An antibody that binds this site on a GNAT family acetyltransferase from Actinomycetes has to satisfy several kinds of chemistry at once. Strands, loops and a stretch of helix place nonpolar side chains beside charged groups and exposed backbone. Burying nonpolar surface is generally favorable, whereas stripping water from a polar group carries a cost that a suitable partner must repay.

Target sequence: MWAHILRLDPAPGRIVVAERDGRVAGFAFAGSAQHPDARKNTEPARDLHLFSIYLLADEHGAGAGHALLEATIGQNPAQLWVIGANEHARRFYERHGFEPDGCMVEDPELNGIVEFRMVR

Starting antibody Fv: VH: EVQLVQSGAEVKKPGESLKISCKGSGYTFTSYYIGWVRQMPGKGLEWMGIIYAKSGNTRYSPSFQGQVTISADKSITTAYLQWSSLKASDTAMYYCARTYGGNGLDYWGQGTLVTVSS VL: DIVMTQTPLSSPVTLGQPASISCRSSQSLSYGDGDNYVSWLQQRPGQPPRLLIYDDGNRASGVPDRFSGSGAGTDFTLKISRVEAEDVGVYYCMQDVYLPFTFGGGTKVEIK

Backbone model:
């Protein structure tokens, strides 16, 4: 059903990789919410930040996303940034207990695209 | 069912203050943003700003920054738009609308017509 | 500020015929290929706006499938496959990708 989770663990945070049949199926990266890439000039709402979670399209709905989330942030309180138009990601995070907290940023790394913070 | 019910029409004079309301029902008010939109007579739509009902965090369009105040009272599931000193150019229809954040304005209030004239 | 330019300004249409409304943004609204980050609103005479299409071309609840949204980058289209009498009104595109959020100028659809 799911792939192996591999951890790459020193700084700047925790990187996990999902494998299926010897091939990378996805990855996730989490770390301190105090990191500048998590803060984006805001006050953190949580100590832990999910920086990214990525899955190949054919792995969606196969449980790998849940496994990656568990391996990076477990059941801990956490925060993340999401683009409003990414409905698939928002629904995934909502199923895992995240909700918006009202913090919005114009992200220079995304050419000023607005991101919305979600927290758990 | 989701509803946004706005306060009734207002007729005011320049220099007067005004606070209009938008009451949400049929959903978890504190889980959504409320935006305010102006429509001047015979004109299109203008985004004024947005508030997250739970936290009170706001963002304004630069055109409206300092001209209006957006607020919310989550205990009565109501958002507000207010002016400290109305101008004749504030004559317009004002709508509140709901969003989850960047996924469109999915439910709209019926509008509040504000008329400001000498 | 992102300028959203709608064409045509007025679209008189014979009942049962298609209508096509164009919206162009002053800069790309895409973060990747194929994404449509524009919503479409309908405002019938004397009524508040109503959401028709959001995000990547998704229809809002209760919106008939004769309405479809498409586009990417700077060019976006709302299509009505067969215009009905109830479709009379003004249609607006909206972007909520960059602050401040902005609307197109509107397109009036009417039956000729």

All structures and binding outcomes described here came from computation, and none was measured. Residues are numbered sequentially along each chain. Antibody residues are marked VH or VL, and all others belong to the target. Each variant was built on the current lead, initially the starting design, and compared with it.

## Variant 1: VH position 52

The substitution VH p.Tyr52Arg gave much lower predicted affinity. In CDR-H2, the tyrosine had rested against the target loop formed by Pro100, Asp101 and Gly102 and had hydrogen-bonded to the Pro100 backbone. The variant could not be placed reliably, so the arginine's contacts were unknown. Despite the acidic residues nearby, a flexible cation was probably a poor replacement for a flat ring.

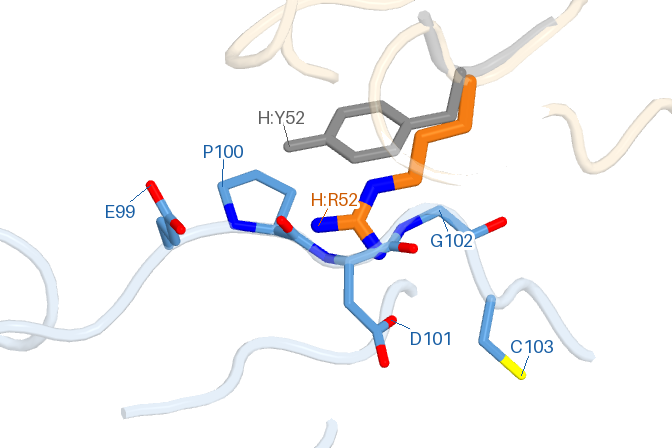
VH p.Tyr52Arg is overlaid on the earlier design's pose near target Glu99 to Cys103, with the old side chain gray, the new one orange and target residues blue. In every panel, a dashed line is a polar contact in that particular model; some don't hold up in repeat predictions, and the text doesn't count them.

## Variant 2: VL position 98

VL p.Tyr98Asn was predicted to be harmful. This CDR-L3 tyrosine had covered target Gly112 and Ile113. No dependable model of the new complex emerged, but a small polar amide would be expected to cover that stretch of strand less well.

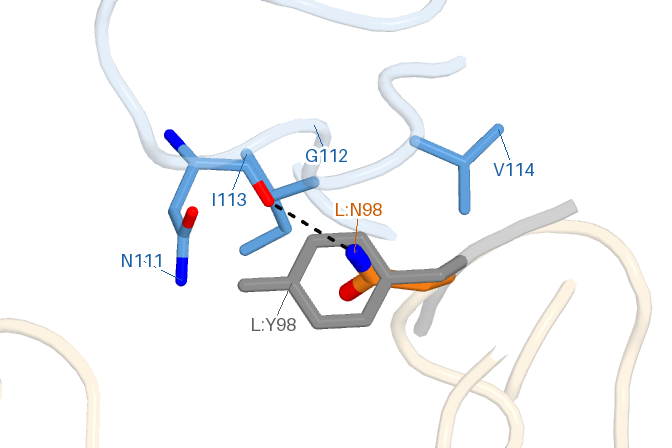
VL p.Tyr98Asn is shown with target Asn111, Gly112, Ile113 and Val114.

## Variant 3: VL position 98

Predicted affinity was far lower with VL p.Tyr98Ile. The binding geometry was again uncertain, leaving the fate of the contacts with target Gly112 and Ile113 unknown. Nonpolar character alone was apparently insufficient, perhaps because a branched side chain cannot lie over glycine as a ring can.

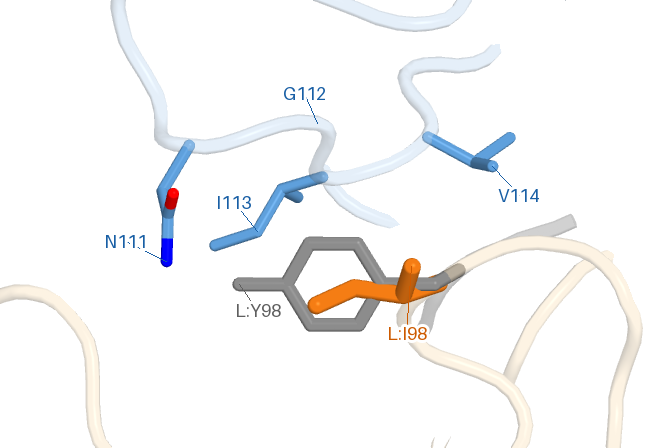
VL p.Tyr98Ile appears beside target Asn111 to Val114.

## Variant 4: VH position 101

With VH p.Gly101Leu, predicted affinity was higher. The CDR-H3 glycine had only grazed target Gly84, Arg90 and Phe116, whereas leucine packed against Arg90, Pro100 and Phe116. VH Asn57 also gained a hydrogen bond to the backbone of target Gly102. The new side chain probably filled vacant space and buried nonpolar surface. This variant became the current lead.

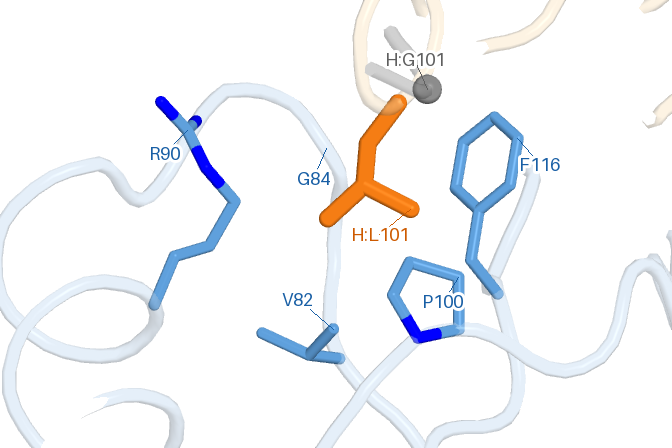
VH p.Gly101Leu is shown among target Val82, Gly84, Arg90, Pro100 and Phe116.

## Variant 5: VL position 97

VL p.Val97Leu was predicted to be helpful and was carried forward. Both residues at this CDR-L3 position touched target Ile113 and formed a main-chain hydrogen bond with the Val114 backbone. The differences lay in CDR-H3: VH Tyr100 reached target Met118, VH Leu101 exchanged Arg90 for Ala85, and VH Asn103 hydrogen-bonded to the Ala85 backbone. The local contacts did not explain the gain, although the longer side chain may have adjusted how the antibody sat.

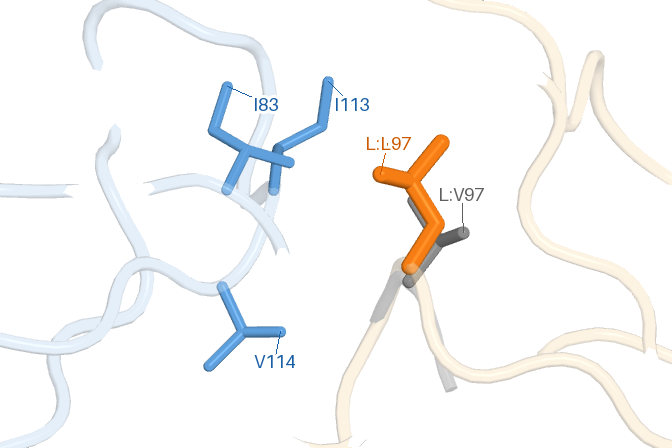
VL p.Val97Leu is drawn with target Ile83, Ile113 and Val114.

## Variant 6: VH position 52

Removing a hydroxyl group through VH p.Tyr52Phe raised predicted affinity. Phenylalanine kept the packing against target Pro100, Asp101 and Gly102 but lacked the hydrogen bond to the Pro100 backbone. That bond may not have repaid the cost of taking the hydroxyl out of water. The substitution joined VH Leu101 and VL Leu97 in the current lead.

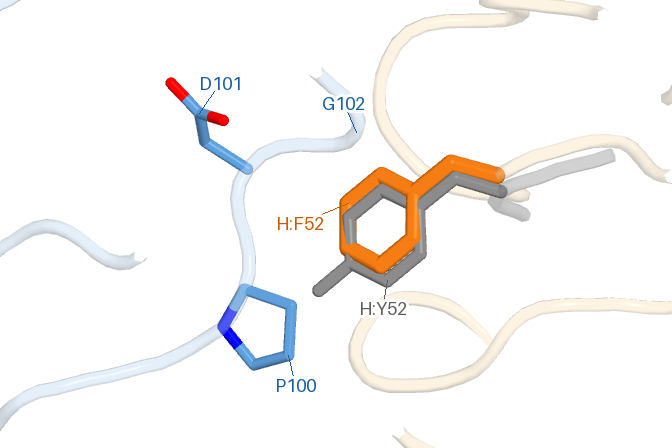
VH p.Tyr52Phe is shown against target Pro100, Asp101 and Gly102.

## Variant 7: VH position 101

VH p.Leu101Phe was predicted to be very harmful. In the current lead, leucine contacted target Val82, Pro100 and Phe116. Phenylalanine kept these partners, added Arg90 and Met118, and made a main-chain hydrogen bond with Ala85. However, VH Tyr100 lost target Met118 and VL Leu99 lost target Met104. The ring may have crowded the site, so that its extra contacts came at the expense of overall fit.

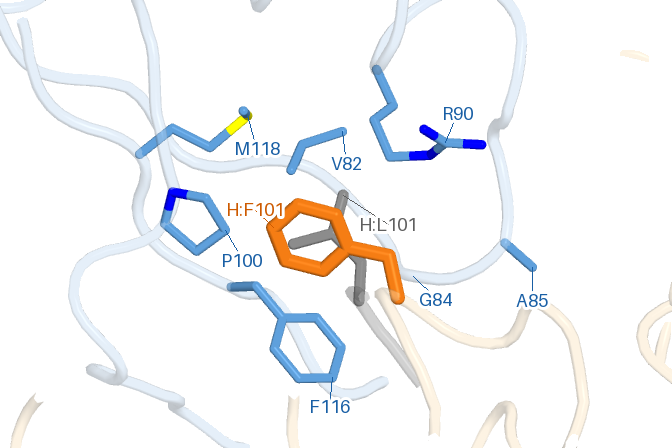
VH p.Leu101Phe appears among target Val82, Ala85, Arg90, Pro100, Phe116 and Met118.

## Variant 8: VH position 52

Predicted affinity fell sharply with VH p.Phe52Asn. The ring had spanned target Pro100 to Gly102, and without it no trustworthy binding arrangement was obtained. Asparagine was presumably too short and polar to replace that broad surface.

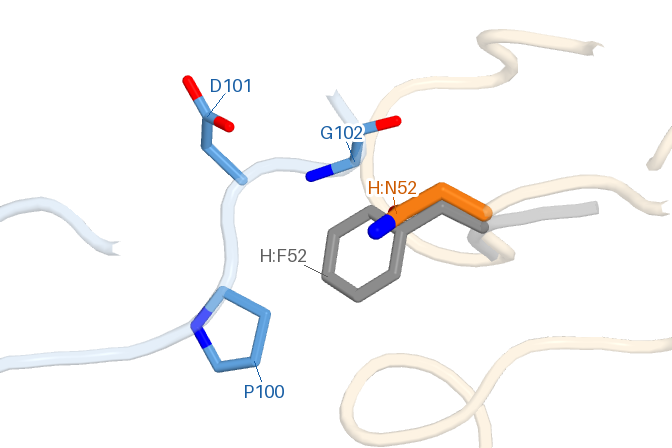
VH p.Phe52Asn is drawn beside target Pro100, Asp101 and Gly102.

## Variant 9: VH position 101

VH p.Leu101Tyr lowered predicted affinity. Tyrosine retained leucine's contacts with target Val82, Pro100 and Phe116 and added Gly84, Ala85 and Met118. As with phenylalanine, VH Tyr100 lost target Met118 and VL Leu99 lost target Met104. A hydrogen bond from framework residue VL Tyr54 to target Glu87 also disappeared. Both aromatic residues seemed too bulky or rigid here, although the contacts did not reveal why tyrosine cost less.

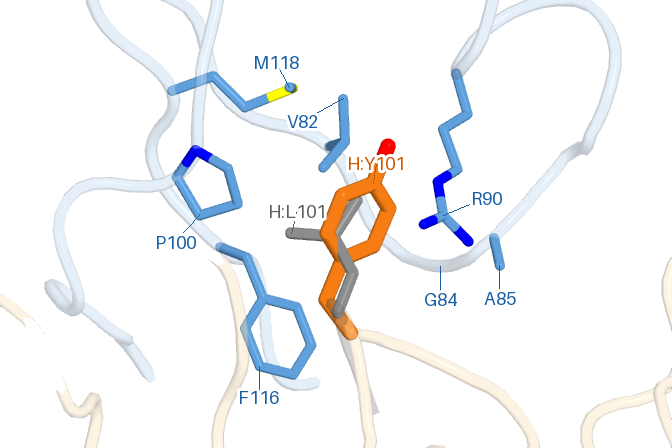
VH p.Leu101Tyr is shown with target Val82, Gly84, Ala85, Pro100, Phe116 and Met118.

## Variant 10: VH position 31

VH p.Ser31Asn was predicted to be harmless, but it offered no clear gain and was not kept. Serine and asparagine alike merely brushed target Glu99 and Pro100, suggesting a peripheral role for this CDR-H1 position. VL Leu99 lost target Met104 here too, so that loss alone was unlikely to explain the penalties at VH position 101.

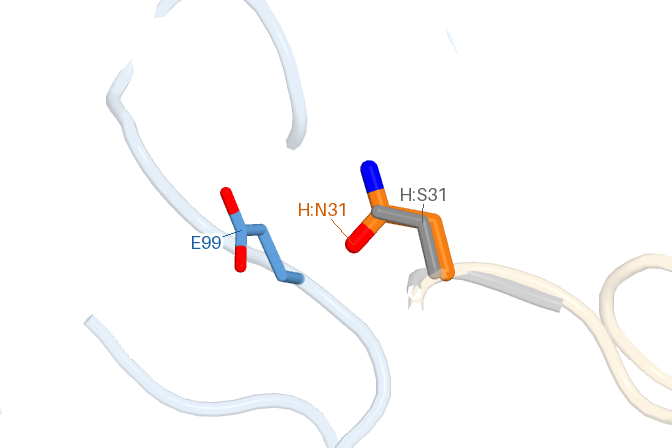
VH p.Ser31Asn appears near target Glu99.

## Variant 11: VH position 55

Predicted affinity was essentially unchanged by VH p.Ser55Tyr, and the current lead stood. The CDR-H2 serine had made only glancing contact with target Asp101 and Gly102, while tyrosine leaned on Asp101. Packing was lost between VH Arg59 and target Met104 and between VH Leu101 and target Val82, possibly cancelling any benefit.

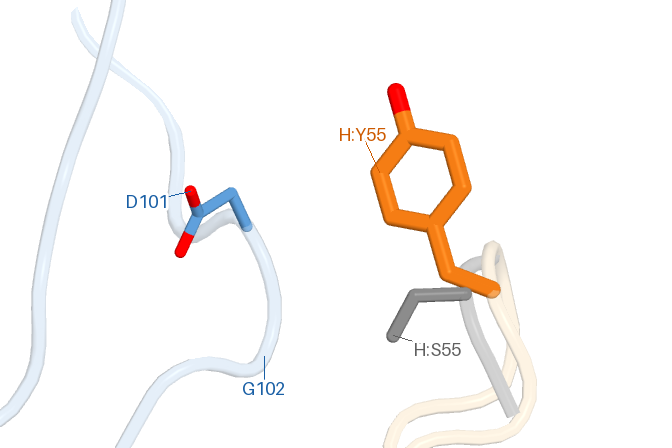
VH p.Ser55Tyr is shown beside target Asp101 and Gly102.

## Variant 12: VL position 97

The variant carrying VL p.Leu97Asp had lower predicted affinity. Aspartate preserved the main-chain hydrogen bond with target Val114 but gave up the packing against Ile113. Elsewhere, VL Asp55 gained a salt bridge to target Arg90, VH Leu101 traded Val82 for Met118, VH Tyr100 lost Met118, and VL Tyr54 lost its bond to Glu87. Among these changes, the simplest explanation was that a carboxylate made a poor neighbor for the nonpolar Ile113.

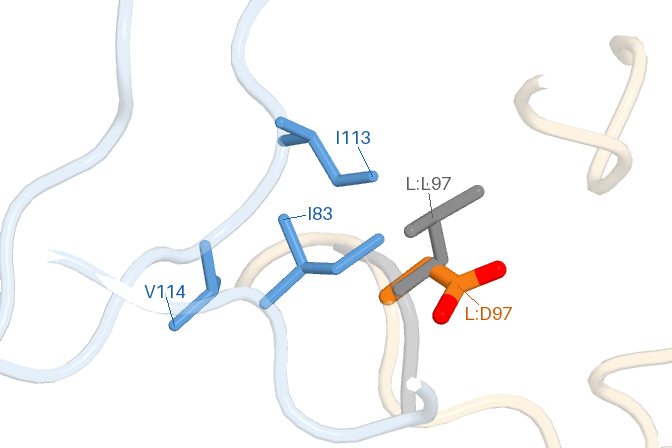
VL p.Leu97Asp is drawn with target Ile83, Ile113 and Val114.

## Variant 13: VL position 98

Repeated on the current lead, VL p.Tyr98Asn was again predicted to be harmful. This time its contacts could be modelled: asparagine hydrogen-bonded to the backbone of target Asn111 but no longer covered Gly112 and Ile113. The bond from VL Tyr54 to target Glu87 was also lost. The new polar contact apparently could not make up for the missing ring.

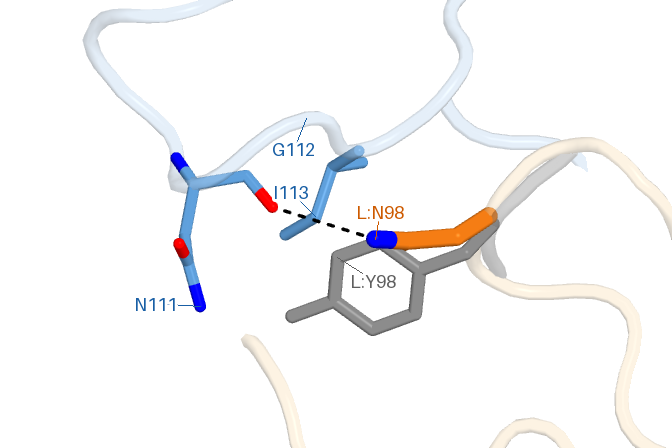
VL p.Tyr98Asn appears alongside target Asn111, Gly112 and Ile113.

## Variant 14: VH position 59

Lower predicted affinity followed VH p.Arg59Gln. The CDR-H2 arginine had lain against target Met104, hydrogen-bonded to its backbone and formed a salt bridge with Glu106. Glutamine kept only the Met104 packing. Being shorter and neutral, it probably lacked the reach and charge that suited this strand.

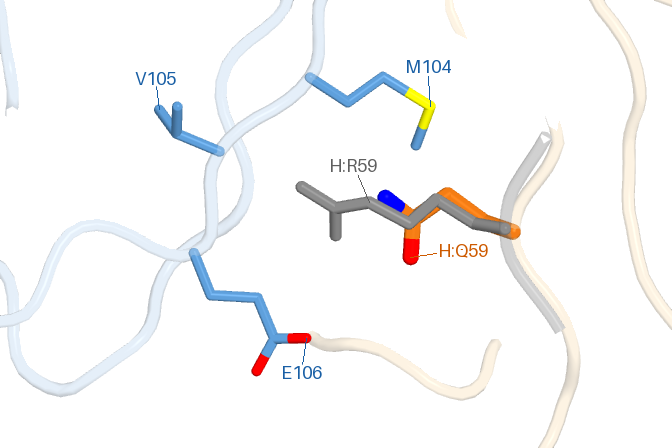
VH p.Arg59Gln is shown with target Met104, Val105 and Glu106.

## Variant 15: VH position 52

VH p.Phe52Met was predicted to be harmful. Methionine still touched target Pro100 and Gly102 but not Asp101, and VL Leu99 lost target Met104. The penalty was smaller than for asparagine, suggesting that a flexible nonpolar chain could partly stand in for the ring without matching its flat face.

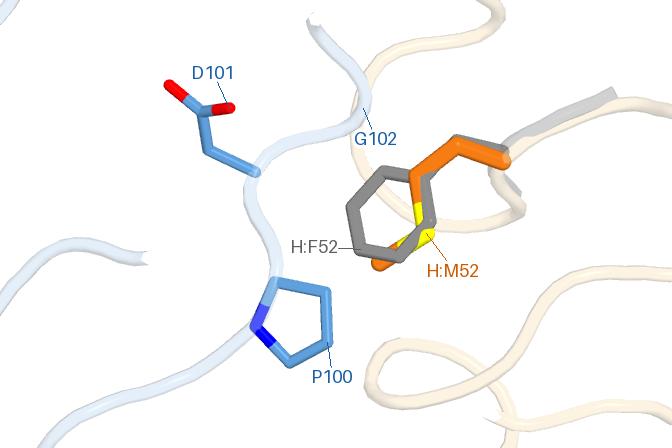
VH p.Phe52Met is drawn against target Pro100, Asp101 and Gly102.

## Variant 16: VH position 103

Predicted affinity dropped with VH p.Asn103Phe. In the current lead, this CDR-H3 asparagine scarcely reached target Gly84, Ala85 and Arg90. Phenylalanine packed against Ala85 and Arg90, and VH Leu101 gained target Met118. These added contacts did not account for the decline, although a bulky ring may have been awkward in partly polar surroundings.

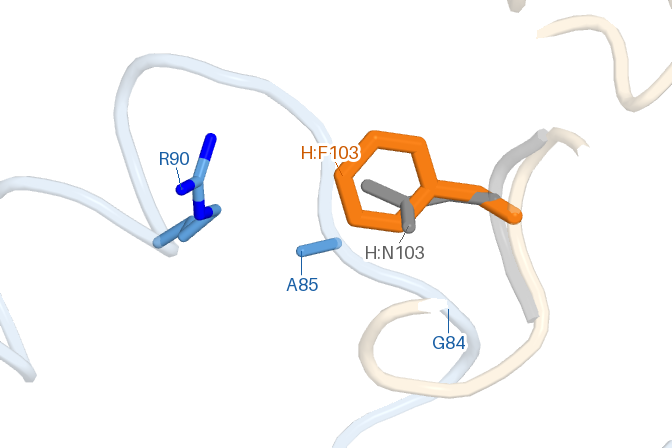
VH p.Asn103Phe appears near target Gly84, Ala85 and Arg90.

## Variant 17: VH position 100

VH p.Tyr100Ile gave lower predicted affinity. The CDR-H3 tyrosine had contacted target Arg90, Glu94, Pro100 and Met118 and had hydrogen-bonded to Glu94 in the helix. Isoleucine retained only Arg90 and Pro100. Meanwhile, VL Phe101 gained target Val114 and VL Leu99 lost target Met104. Both the ring's reach and its hydroxyl may have mattered, but this substitution could not separate them.

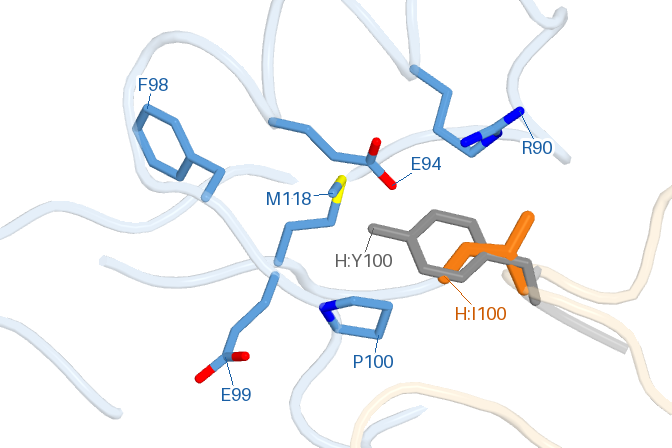
VH p.Tyr100Ile is shown among target Arg90, Glu94, Phe98, Glu99, Pro100 and Met118.

## The final design and the preferences of the site

The best design combined VH p.Tyr52Phe + VH p.Gly101Leu + VL p.Val97Leu. Its predicted affinity was much higher than that of the starting design, and its interface was modelled with moderate confidence.

Final antibody Fv: VH: EVQLVQSGAEVKKPGESLKISCKGSGYTFTSYYIGWVRQMPGKGLEWMGIIFAKSGNTRYSPSFQGQVTISADKSITTAYLQWSSLKASDTAMYYCARTYLGNGLDYWGQGTLVTVSS VL: DIVMTQTPLSSPVTLGQPASISCRSSQSLSYGDGDNYVSWLQQRPGQPPRLLIYDDGNRASGVPDRFSGSGAGTDFTLKISRVEAEDVGVYYCMQDLYLPFTFGGGTKVEIK

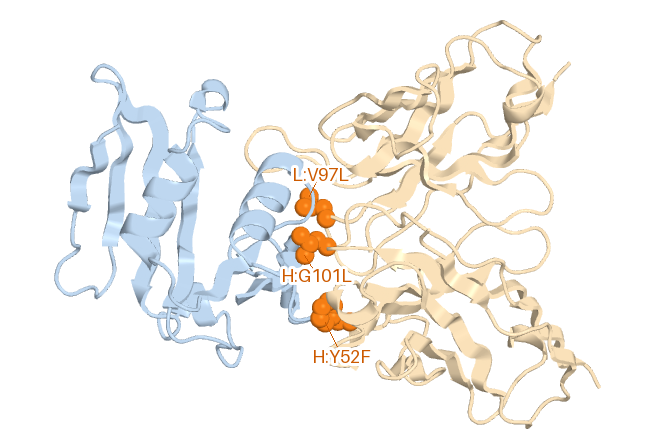
The whole final complex is shown with the target pale blue, the antibody pale orange and the side chains that differ from the start as orange spheres.

The predictions favored flat rings where the target exposed glycine and neighboring backbone: phenylalanine at VH 52 over Pro100 to Gly102, and tyrosine at VL 98 over Gly112 and Ile113. They favored aliphatic leucine at VH 101, against target Val82, Pro100 and Phe116, and at VL 97, against Ile113. Beside target Glu106 and Glu94, they preferred VH Arg59 and VH Tyr100, respectively, each of which combined packing with polar bonding. Other modelled contacts were never varied, including VH Tyr33 on target Met104 and Phe116, the salt bridge from VH Lys54 to Glu99, and VL Tyr31 on Ile83, Leu110 and Ile113.

VH positions 31 and 55 tolerated the substitutions tried. The predictions argued against nonaromatic residues at VH 52, VH 100 and VL 98, aromatic bulk at VH 101 and VH 103, a carboxylate at VL 97, and loss of the arginine at VH 59. Across this site, matching the shape and polarity of each patch appeared to matter more than adding contacts.